The target, a cupin domain-containing protein from Roseibium, poses a problem of mixed chemistry. The site is mostly loops, where charged side chains and exposed backbone lie among nonpolar groups, so a binder must cover greasy surface without stranding polar atoms. All structures and binding outcomes here are computed, and none has been tested by experiment.

Target sequence: MKLSDLLVDPAKLGSFSPPRHAKTLNHRLWPRHENPSDIEVIHGFLGHGGGADPHFHAVSDQMVYMLSGELKIFGIEDSVVMHPGQFIFIPKGLEHRVEVVSHAGANIIVMYMPRLSEADILPAKNLQAAEF

Starting antibody Fv: VH: EVKLVESGEGLVKPGGSLKLSCAASGFTFSEYIMSWVRQTPEKRLDWVAYIYASNSATYYADTVKGRFTISRDNARNTLYLQMSSLKSEDTAMYYCTRIGVLNNAFTMDVWGTGTTVTVSS VL: DIVMTQSQKFMSTSVGDRVSVTCKASQNVGRQFAWYQQKSGQSPKVVIYSISSRHSGVPDRFTGSGSGTDFTLTISNVQSEDLAEYFCHQTDSFPWTFGGGTKLEIK

Computed backbone of the complex, before any changes:
């Protein structure tokens, strides 16, 4: 098996935008179409003014690694701003919402274990949307 | 003991309306995602709608979006499907389904007995 | 939309034989895959979920296998009560979609 067959270039992939997200452009890096896997790896770009509505996942755990820009992630009890090189584990059941802080947008790696079903993007019961 | 029983069958003209109900028993209804699935006369199964454990999230097949509304009354353990602007292609057996998360998969683990909707002029 | 294709609409077999029903998804559906059985005059019921997990009460002669796009339901030592239509289904992406069904006949 050649390494060149295993290398993935996001620029050559189709993109998608998940439900309950605004100004997002995602590329699934892993698994590839034919490969079985219990983990999903996504490159995500979130434009300025974009983010994710308050939600949680009942099945999948989520991890986020910050590549560039800044994201603010809100929970019930507090919020954090992620900077490049930082990592967060968001366990299933934990309500969160996301805002892009940086004007140039944000690039992240998102991982789900197992692969995220669209049915698993569930509306938060307690966490409120931003007030404006 | 887990049971789902649909009601509200009818013969309706095109453009008409009909409301289906699904009575749930034997489980804690308010903890479960619910769905409607229909089976056409050709025996094809078509997913119709999804509702979260509350009324706060719903999703619809494109063929019914804007015409059908899924809702639930957790105090009465009842799921609903309000159908309007009915078309002949809506003729089917309608099943209420419970969605369990089994080994990390969303699964229709309980099906109702079905109720028939016929749309003809 | 994810298209679930069951290329064999009808299959004939004999009691004691081994039969395989196949289903192909047009894109990766992860573990969000199940097999449903429908006997004449009855509602569908789940027999295999999460690709390979057997639902309660389903005989161990039913096995599910596959990957993110190619799935197989295998029935070994087929019995007369296995006469049914079998549907595959994905719950990875909306709209949720079923295969067209495979009707199994027992000679």
């Amino acid at each position: 098996m050649k390494l060149s067959d295993l290398l993935v270039d996001p620029a050559k992939l189709g993109s998608f935008s998940p439900p309950r997200h605004a100004k997002t452009l995602n590329h699934r890096l892993w698994p590839r179409h034919e490969n079985p896997s219990d983990i999903e790896v996504i490159h995500g770009f979130l434009g300025h003014g974009g983010g994710a509505d308050p939600h949680f996942h009942a099945v999948s755990d989520q991890m986020v690694y910050m590549l560039s820009g800044e994201l603010k992630i809100f929970g019930i009890e507090d919020s954090v701003v992620m900077h490049p090189g930082q990592f967060i584990f968001i366990p299933k059941g934990l309500e969160h919402r996301v805002e892009v802080v940086s004007h140039a947008g944000a690039n992240i790696i998102v991982m789900y274990m197992p692969r995220l079903s669209e049915a698993d993007i569930l509306p938060a019961k307690n966490l409120q949307a931003a007030e404006f | 003991e887990v049971k789902l029983v649909e009601s509200g069958e009818g013969l309706v003209k095109p453009g008409g309306s009909l409301k289906l109900s699904c009575a749930a028993s034997g489980f804690t209804f308010s903890e479960y995602i619910m769905s409607w699935v229909r089976q056409t006369p050709e025996k094809r199964l078509d997913w119709v709608a999804y509702i979260y454990a509350s009324n706060s999230a719903t999703y619809y097949a494109d063929t019914v979006k804007g015409r059908f509304t899924i809702s639930r009354d957790n105090a009465r353990n009842t799921l609903y499907l309000q159908m309007s602007s009915l078309k002949s292609e809506d003729t089917a057996m309608y099943y209420c389904t419970r969605i369990g998360v089994l080994n990390n998969a969303f699964t229709m683990d309980v099906w109702g007995t079905g109720t028939t909707v016929t749309v003809s002029s | 939309d994810i298209v679930m294709t069951q290329s064999q609409k009808f299959m004939s077999t004999s009691v004691g034989d081994r039969v395989s029903v196949t289903c192909k998804a047009s894109q990766n559906v992860g573990r969000q895959f199940a097999w449903y059985q429908q006997k004449s005059g009855q509602s569908p019921k789940v027999v295999i979920y999460s690709i390979s997990s057997r639902h309660s009460g389903v005989p161990d002669r039913f096995t599910g296998s596959g990957s993110g796009t190619d799935f197989t339901l295998t029935i070994s030592n087929v019995q007369s009560e296995d006469l049914a239509e079998y549907f595959c289904h994905q719950t990875d992406s909306f709209p949720w979609t079923f295969g067209g069904g495979t009707k199994l006949e027992i000679k």

H: and L: mark the antibody's heavy and light chains, each numbered sequentially, and unprefixed residues belong to the target. Each mutant is built on and compared with the parent, the best design so far.

## Mutant 1

H:Val101, in CDR-H3, only grazes Val59. What follows from changing H:valine 101 to isoleucine?

Prediction: Binding is stronger in silico. Isoleucine packs against Val59, and in this setting its extra carbon probably closes a small nonpolar gap. This mutant becomes the parent.

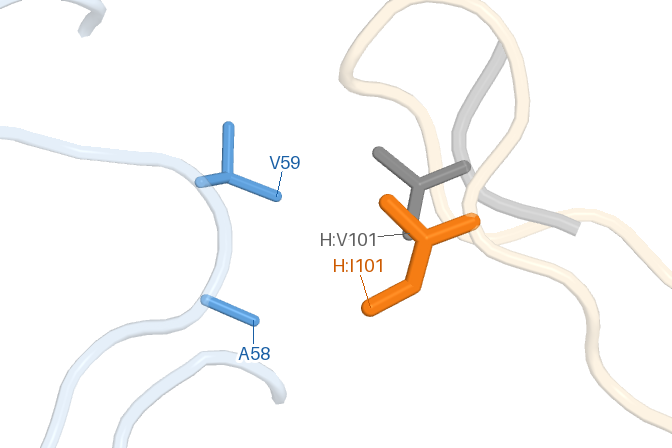
H:valine 101 to isoleucine near Ala58 and Val59, with the old side chain gray, the new one orange and target residues blue. In every panel, a dashed line is a polar contact in that particular model; the text goes by what most predictions agree on, which may be fewer bonds.

## Mutant 2

H:Ser56 rests on Pro123, while L:Phe94 packs against Glu118 and Ala119 and hydrogen-bonds to Glu118 through its backbone. What if we change H:serine 56 to leucine and L:phenylalanine 94 to leucine?

Prediction: The pair greatly underperforms in silico, yielding no reliable pose. Crowding near Pro123 or loss of the flat ring could be responsible. The parent stays.

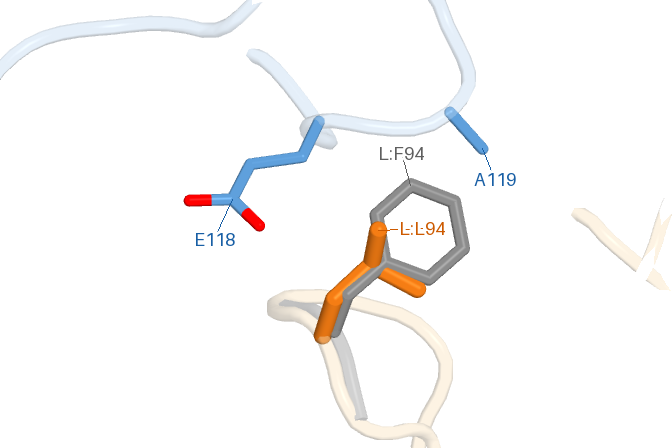
L:phenylalanine 94 to leucine, overlaid on the parent's pose beside Glu118 and Ala119.

## Mutant 3

L:Asp92, in CDR-L3, packs and forms a salt bridge with Arg115, and its backbone hydrogen-bonds to Ser117 and Glu118. How does L:aspartate 92 to arginine fare?

Prediction: Predicted affinity is far lower, and the model cannot place the antibody with confidence. This lone substitution replaces an attractive charge pair with likely repulsion from Arg115. It is discarded.

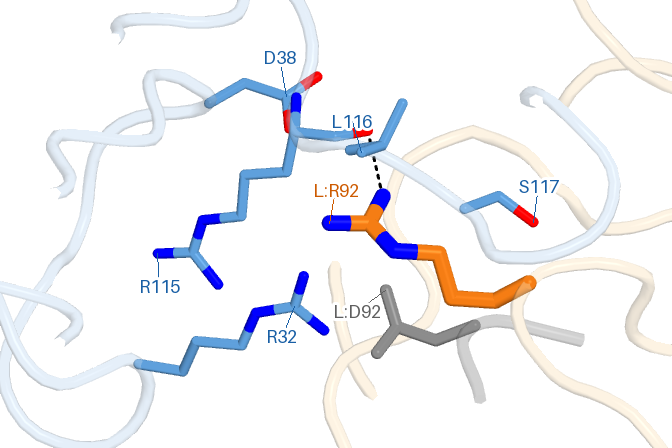
L:aspartate 92 to arginine, with Arg32, Asp38, Arg115 and Ser117.

## Mutant 4

H:Ile33 brushes Leu122, H:Tyr59 lies against Pro19, and L:Asp92 pairs with Arg115. What comes of H:isoleucine 33 to valine, H:tyrosine 59 to aspartate and L:aspartate 92 to histidine?

Prediction: The trio is predicted to diminish binding sharply, with no dependable pose, and is dropped. Histidine lacks the negative charge that suits Arg115, though the heavy-chain substitutions may also contribute.

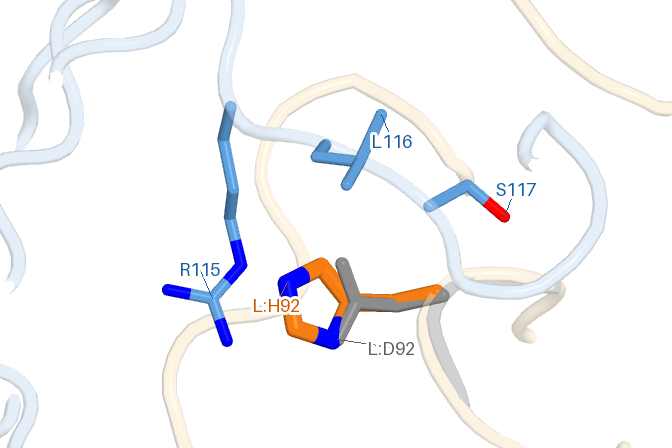
L:aspartate 92 to histidine, overlaid on the parent's pose near Arg115, Leu116 and Ser117.

## Mutant 5

H:Ser30, in CDR-H1, has no lasting contact with the target. What does H:serine 30 to glutamate do?

Prediction: Predicted binding is essentially unchanged, so the parent stays. Glutamate also finds no partner and presumably faces solvent. Elsewhere, L:Ser67 gains packing on Pro36 and L:Asp92 loses its packing on Arg115.

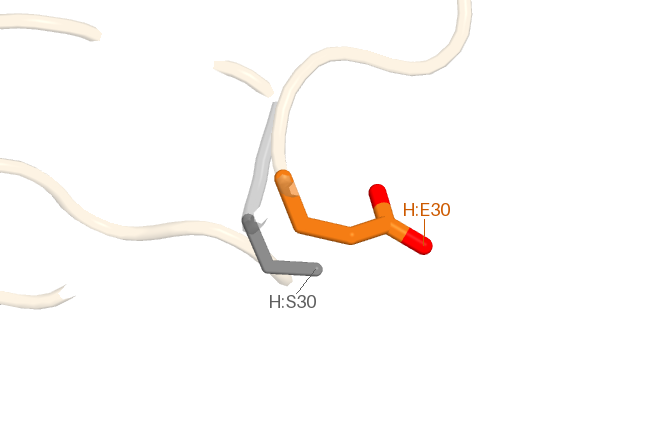
H:serine 30 to glutamate, with no target residue close enough to draw.

## Mutant 6

H:Asn104 packs on Val59, L:Gly30 skims Arg115, and L:Asp92 balances that arginine's charge. What happens with H:asparagine 104 to phenylalanine, L:glycine 30 to proline and L:aspartate 92 to asparagine?

Prediction: Predicted binding is much weaker, no credible pose emerges, and the mutant is set aside. Asparagine keeps aspartate's shape without its charge, again suggesting that the acid matters. The bulky ring or rigid proline could also interfere.

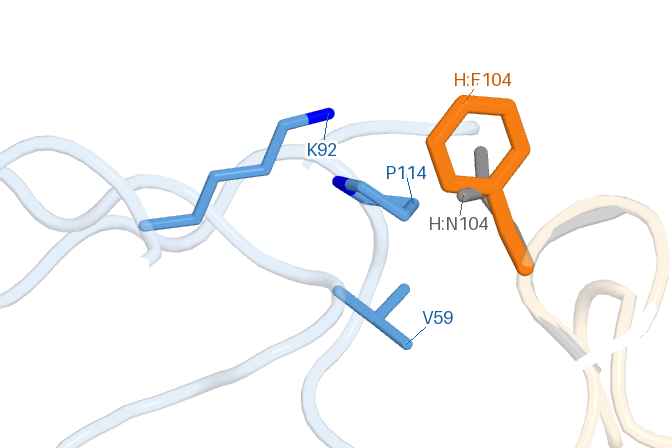
H:asparagine 104 to phenylalanine, overlaid on the parent's pose near Val59, Lys92 and Pro114.

## Mutant 7

H:Phe106, in CDR-H3, spans Val59, Ser117, Ala119 and Asp120, and L:Gln32 also touches Ser117. What is the effect of H:phenylalanine 106 to asparagine with L:glutamine 32 to serine?

Prediction: Computed affinity is far lower and the pose is uncertain. Both side chains shrink, probably hollowing out the packing around Ser117. Neither substitution is kept.

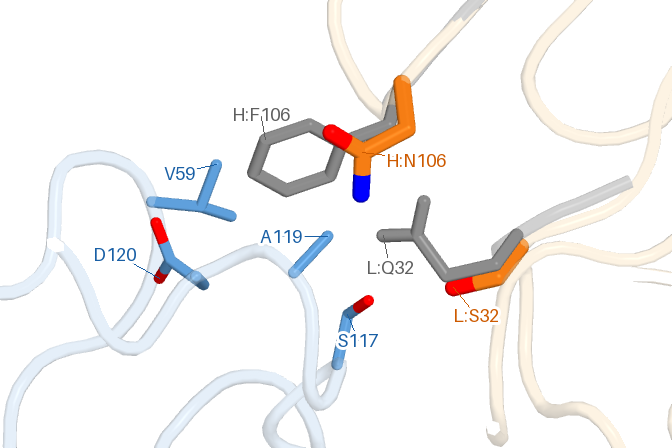
H:phenylalanine 106 to asparagine and L:glutamine 32 to serine, overlaid on the parent's pose near Val59, Ser117, Ala119 and Asp120.

## Mutant 8

H:Ile33 is just within reach of Leu122, and L:Phe94 covers Glu118 and Ala119. How do H:isoleucine 33 to glutamine and L:phenylalanine 94 to tyrosine perform?

Prediction: They underperform badly in silico, leaving no trustworthy pose. Each adds a polar group where it may be buried without a partner, but their effects cannot be separated. The parent stays.

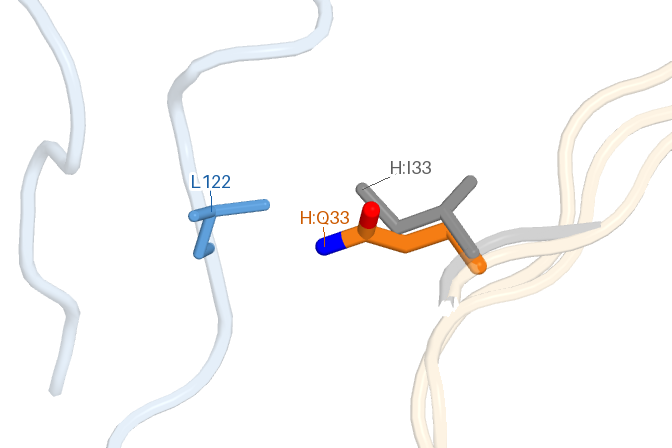
H:isoleucine 33 to glutamine, overlaid on the parent's pose beside Leu122.

## Mutant 9

L:Val29 makes marginal contact with Arg115, the salt-bridge partner of L:Asp92. What results from L:valine 29 to leucine and L:aspartate 92 to glutamine?

Prediction: Predicted affinity is much lower, without a settled pose, and both are dropped. Leucine may disturb CDR-L1, but loss of the negative charge is the common thread among the L:92 mutants.

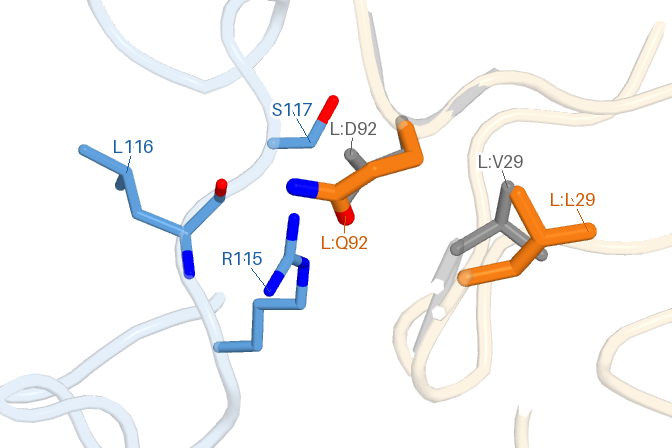
L:aspartate 92 to glutamine and L:valine 29 to leucine, overlaid on the parent's pose near Arg115, Leu116 and Ser117.

## Mutant 10

H:Ala53 and H:Ser54, in CDR-H2, make no steady target contact, while L:Trp96 packs on Ala119. What if we combine H:alanine 53 to tryptophan, H:serine 54 to aspartate and L:tryptophan 96 to phenylalanine?

Prediction: The combination is predicted to boost binding and becomes the parent. H:Trp53 packs against Phe56, Leu122, Pro123 and Lys125 and hydrogen-bonds to the Pro123 backbone. H:Asp54 has no steady partner, and L:Phe96 still meets Ala119.

H:Tyr52 takes over from H:Tyr50 in bonding to the Ala119 backbone, while H:Ser56 and H:Ile101 lose their packing on Pro123 and Val59, respectively. The indole's broad cover of a largely nonpolar patch plausibly explains the gain, although it is not tested alone.

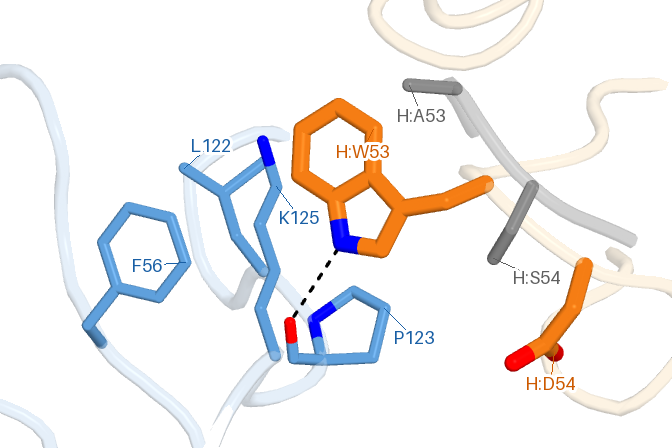
H:alanine 53 to tryptophan and H:serine 54 to aspartate, with Phe56, Leu122, Pro123 and Lys125.

## Mutant 11

H:Asn104 touches Val59, L:Gly30 grazes Arg115, and L:Phe94 now packs on Pro19 and Glu118. What follows from H:asparagine 104 to lysine, L:glycine 30 to asparagine and L:phenylalanine 94 to leucine?

Prediction: Modelled binding is far weaker, so the parent stays. H:Lys104 still meets Val59, L:Asn30 packs on Arg115, and L:Leu94 keeps its Glu118 contacts but misses Pro19. These modest changes do not explain so large a drop.

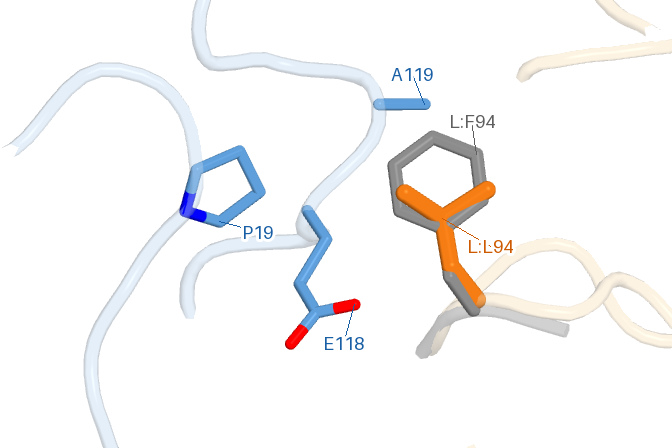
L:phenylalanine 94 to leucine, with Pro19, Glu118 and Ala119.

## Mutant 12

H:Tyr52 bonds to the Ala119 backbone and packs on Ala119, Leu122 and Pro123. H:Phe106 covers Val59, Ser117, Ala119 and Asp120, and L:Val29 brushes Arg115. How do H:tyrosine 52 to phenylalanine, H:phenylalanine 106 to leucine and L:valine 29 to isoleucine fare?

Prediction: Together they are predicted to diminish binding severely, giving no convincing pose. Removing a hydrogen-bonding hydroxyl and a broad ring may both be costly. None is retained.

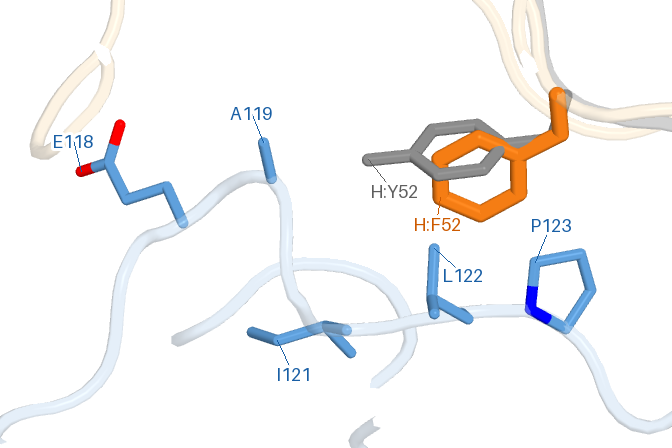
H:tyrosine 52 to phenylalanine, with Ala119, Leu122 and Pro123.

## Mutant 13

H:Trp53 covers the patch around Pro123, H:Phe106 reaches from Val59 to Asp120, and L:Asn28 bonds to the Asn35 backbone and to Arg115. What comes of H:tryptophan 53 to methionine, H:phenylalanine 106 to leucine and L:asparagine 28 to phenylalanine?

Prediction: This mutant strongly underperforms in silico and is dropped. Methionine makes no steady contact, and leucine keeps only Val59 and Ala119. L:Phe28 packs on Pro31 and Arg115 but loses the Asn35 bond. The new packing seemingly cannot offset these combined losses.

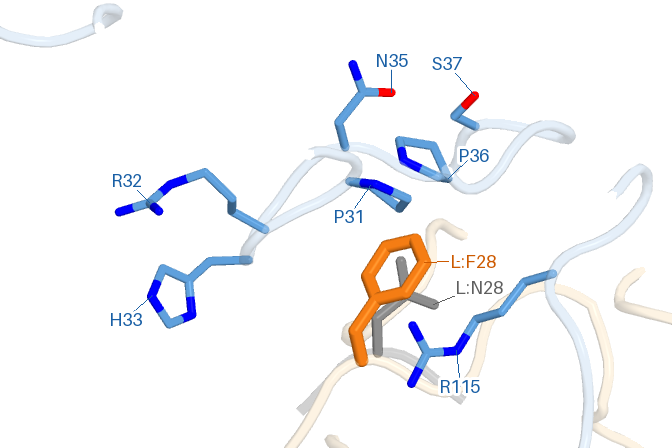
L:asparagine 28 to phenylalanine, with Pro31, Asn35 and Arg115.

## Mutant 14

H:Tyr59 rests on Pro19, and L:Asn28 hydrogen-bonds to Asn35 and Arg115. What happens with H:tyrosine 59 to phenylalanine and L:asparagine 28 to valine?

Prediction: Predicted affinity is lower, and the parent stays. H:Phe59 preserves the Pro19 contact, though H:Ala57 slips off Pro123. L:Val28 packs on Arg115 and keeps its backbone bond there, but cannot hydrogen-bond to Asn35. Losing the amide is a plausible cause.

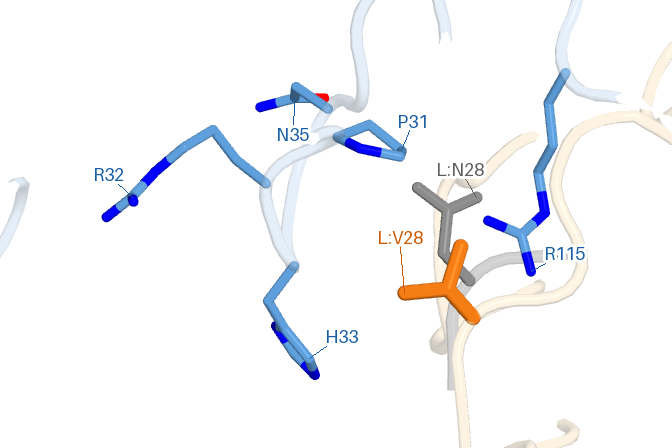
L:asparagine 28 to valine, with Pro31, Asn35 and Arg115.

## Mutant 15

L:Gln27, in CDR-L1, packs against His33 on a target helix. What does L:glutamine 27 to methionine do?

Prediction: In silico it performs about as well as the parent and is not adopted. Methionine only skims His33, suggesting that this contact contributes little.

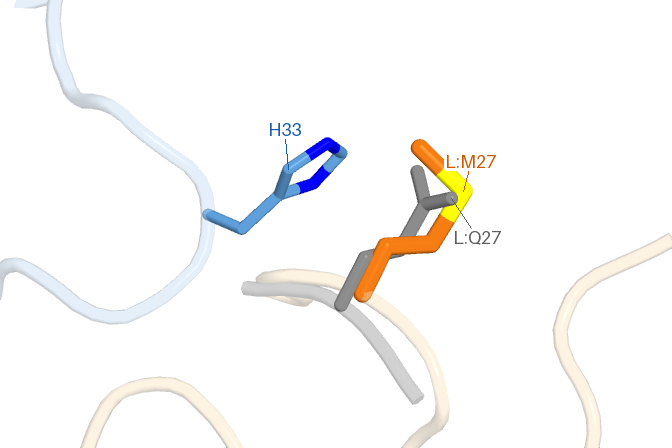
L:glutamine 27 to methionine beside His33.

## Mutant 16

H:Tyr59 packs on Pro19, while H:Ile101 now merely grazes Ala58 and Val59. What results from H:tyrosine 59 to proline and H:isoleucine 101 to valine?

Prediction: The pair outperforms the parent in silico and is kept. Proline has no steady target contact, and valine packs on Ala58. H:Asp54 gains a salt bridge with Arg20 and packs on Pro123, which H:Ala57 leaves, while H:Tyr50 packs on Ala119. CDR-H2 may be settling differently, but neither substitution can be credited alone.

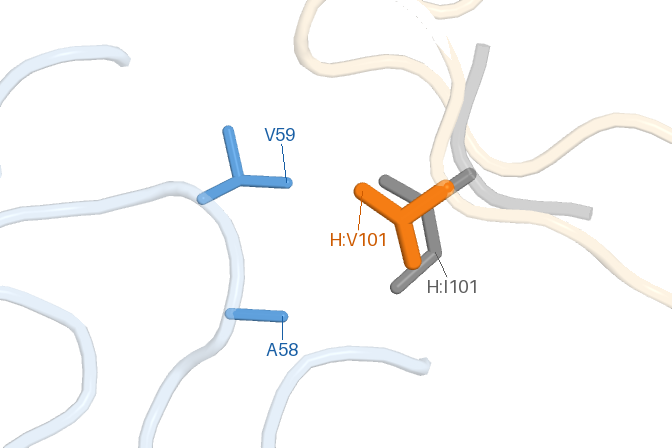
H:isoleucine 101 to valine, with Ala58 and Val59.

## The resulting design

Mutant 16 is the best overall, with a confidently modelled interface and far stronger predicted binding than the start. It carries H:Trp53, H:Asp54, H:Pro59 and L:Phe96, and H:101 is back to valine.

Final sequence: VH: EVKLVESGEGLVKPGGSLKLSCAASGFTFSEYIMSWVRQTPEKRLDWVAYIYWDNSATPYADTVKGRFTISRDNARNTLYLQMSSLKSEDTAMYYCTRIGVLNNAFTMDVWGTGTTVTVSS VL: DIVMTQSQKFMSTSVGDRVSVTCKASQNVGRQFAWYQQKSGQSPKVVIYSISSRHSGVPDRFTGSGSGTDFTLTISNVQSEDLAEYFCHQTDSFPFTFGGGTKLEIK

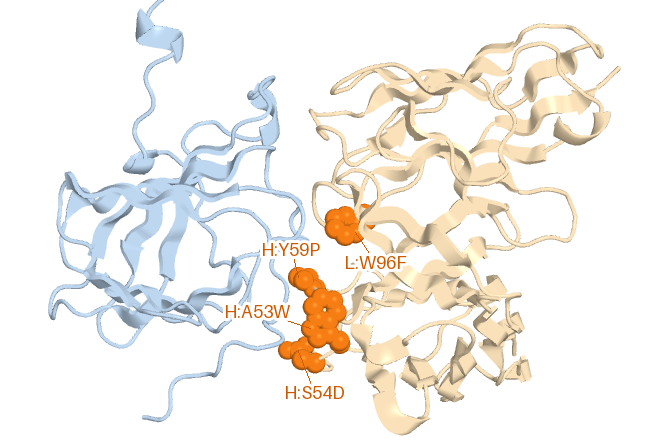
The final complex, with the target pale blue, the binder pale orange and side chains that differ from the start as orange spheres.

## What this target wants

The predictions favor a grip along the loop from Arg115 to Lys125. At one end, L:92 needs an acid, and its aspartate pairs with both Arg115 and Arg32 in the final model. Nearby, the amide of L:Asn28 suits the exposed backbone from Asn35 to Ser37.

In the middle, the models favor phenylalanines at H:106 and L:94, while L:Thr91, L:Asp92 and L:Phe94 supply backbone hydrogen bonds to Ser117 and Glu118. At the other end, they favor H:Tyr52 bonding to Ala119, H:Trp53 covering Phe56, Leu122 and Pro123, and H:Asp54 facing Arg20.

Avoid a positive or neutral residue at L:92, smaller side chains at H:53 or H:106, and nonpolar ones at L:28. H:30 and L:27 appear tolerant, and the choice between valine and isoleucine at H:101 seems to depend on context. Most of these preferences come from combined substitutions, so the firmest is the one against a positive charge at L:92.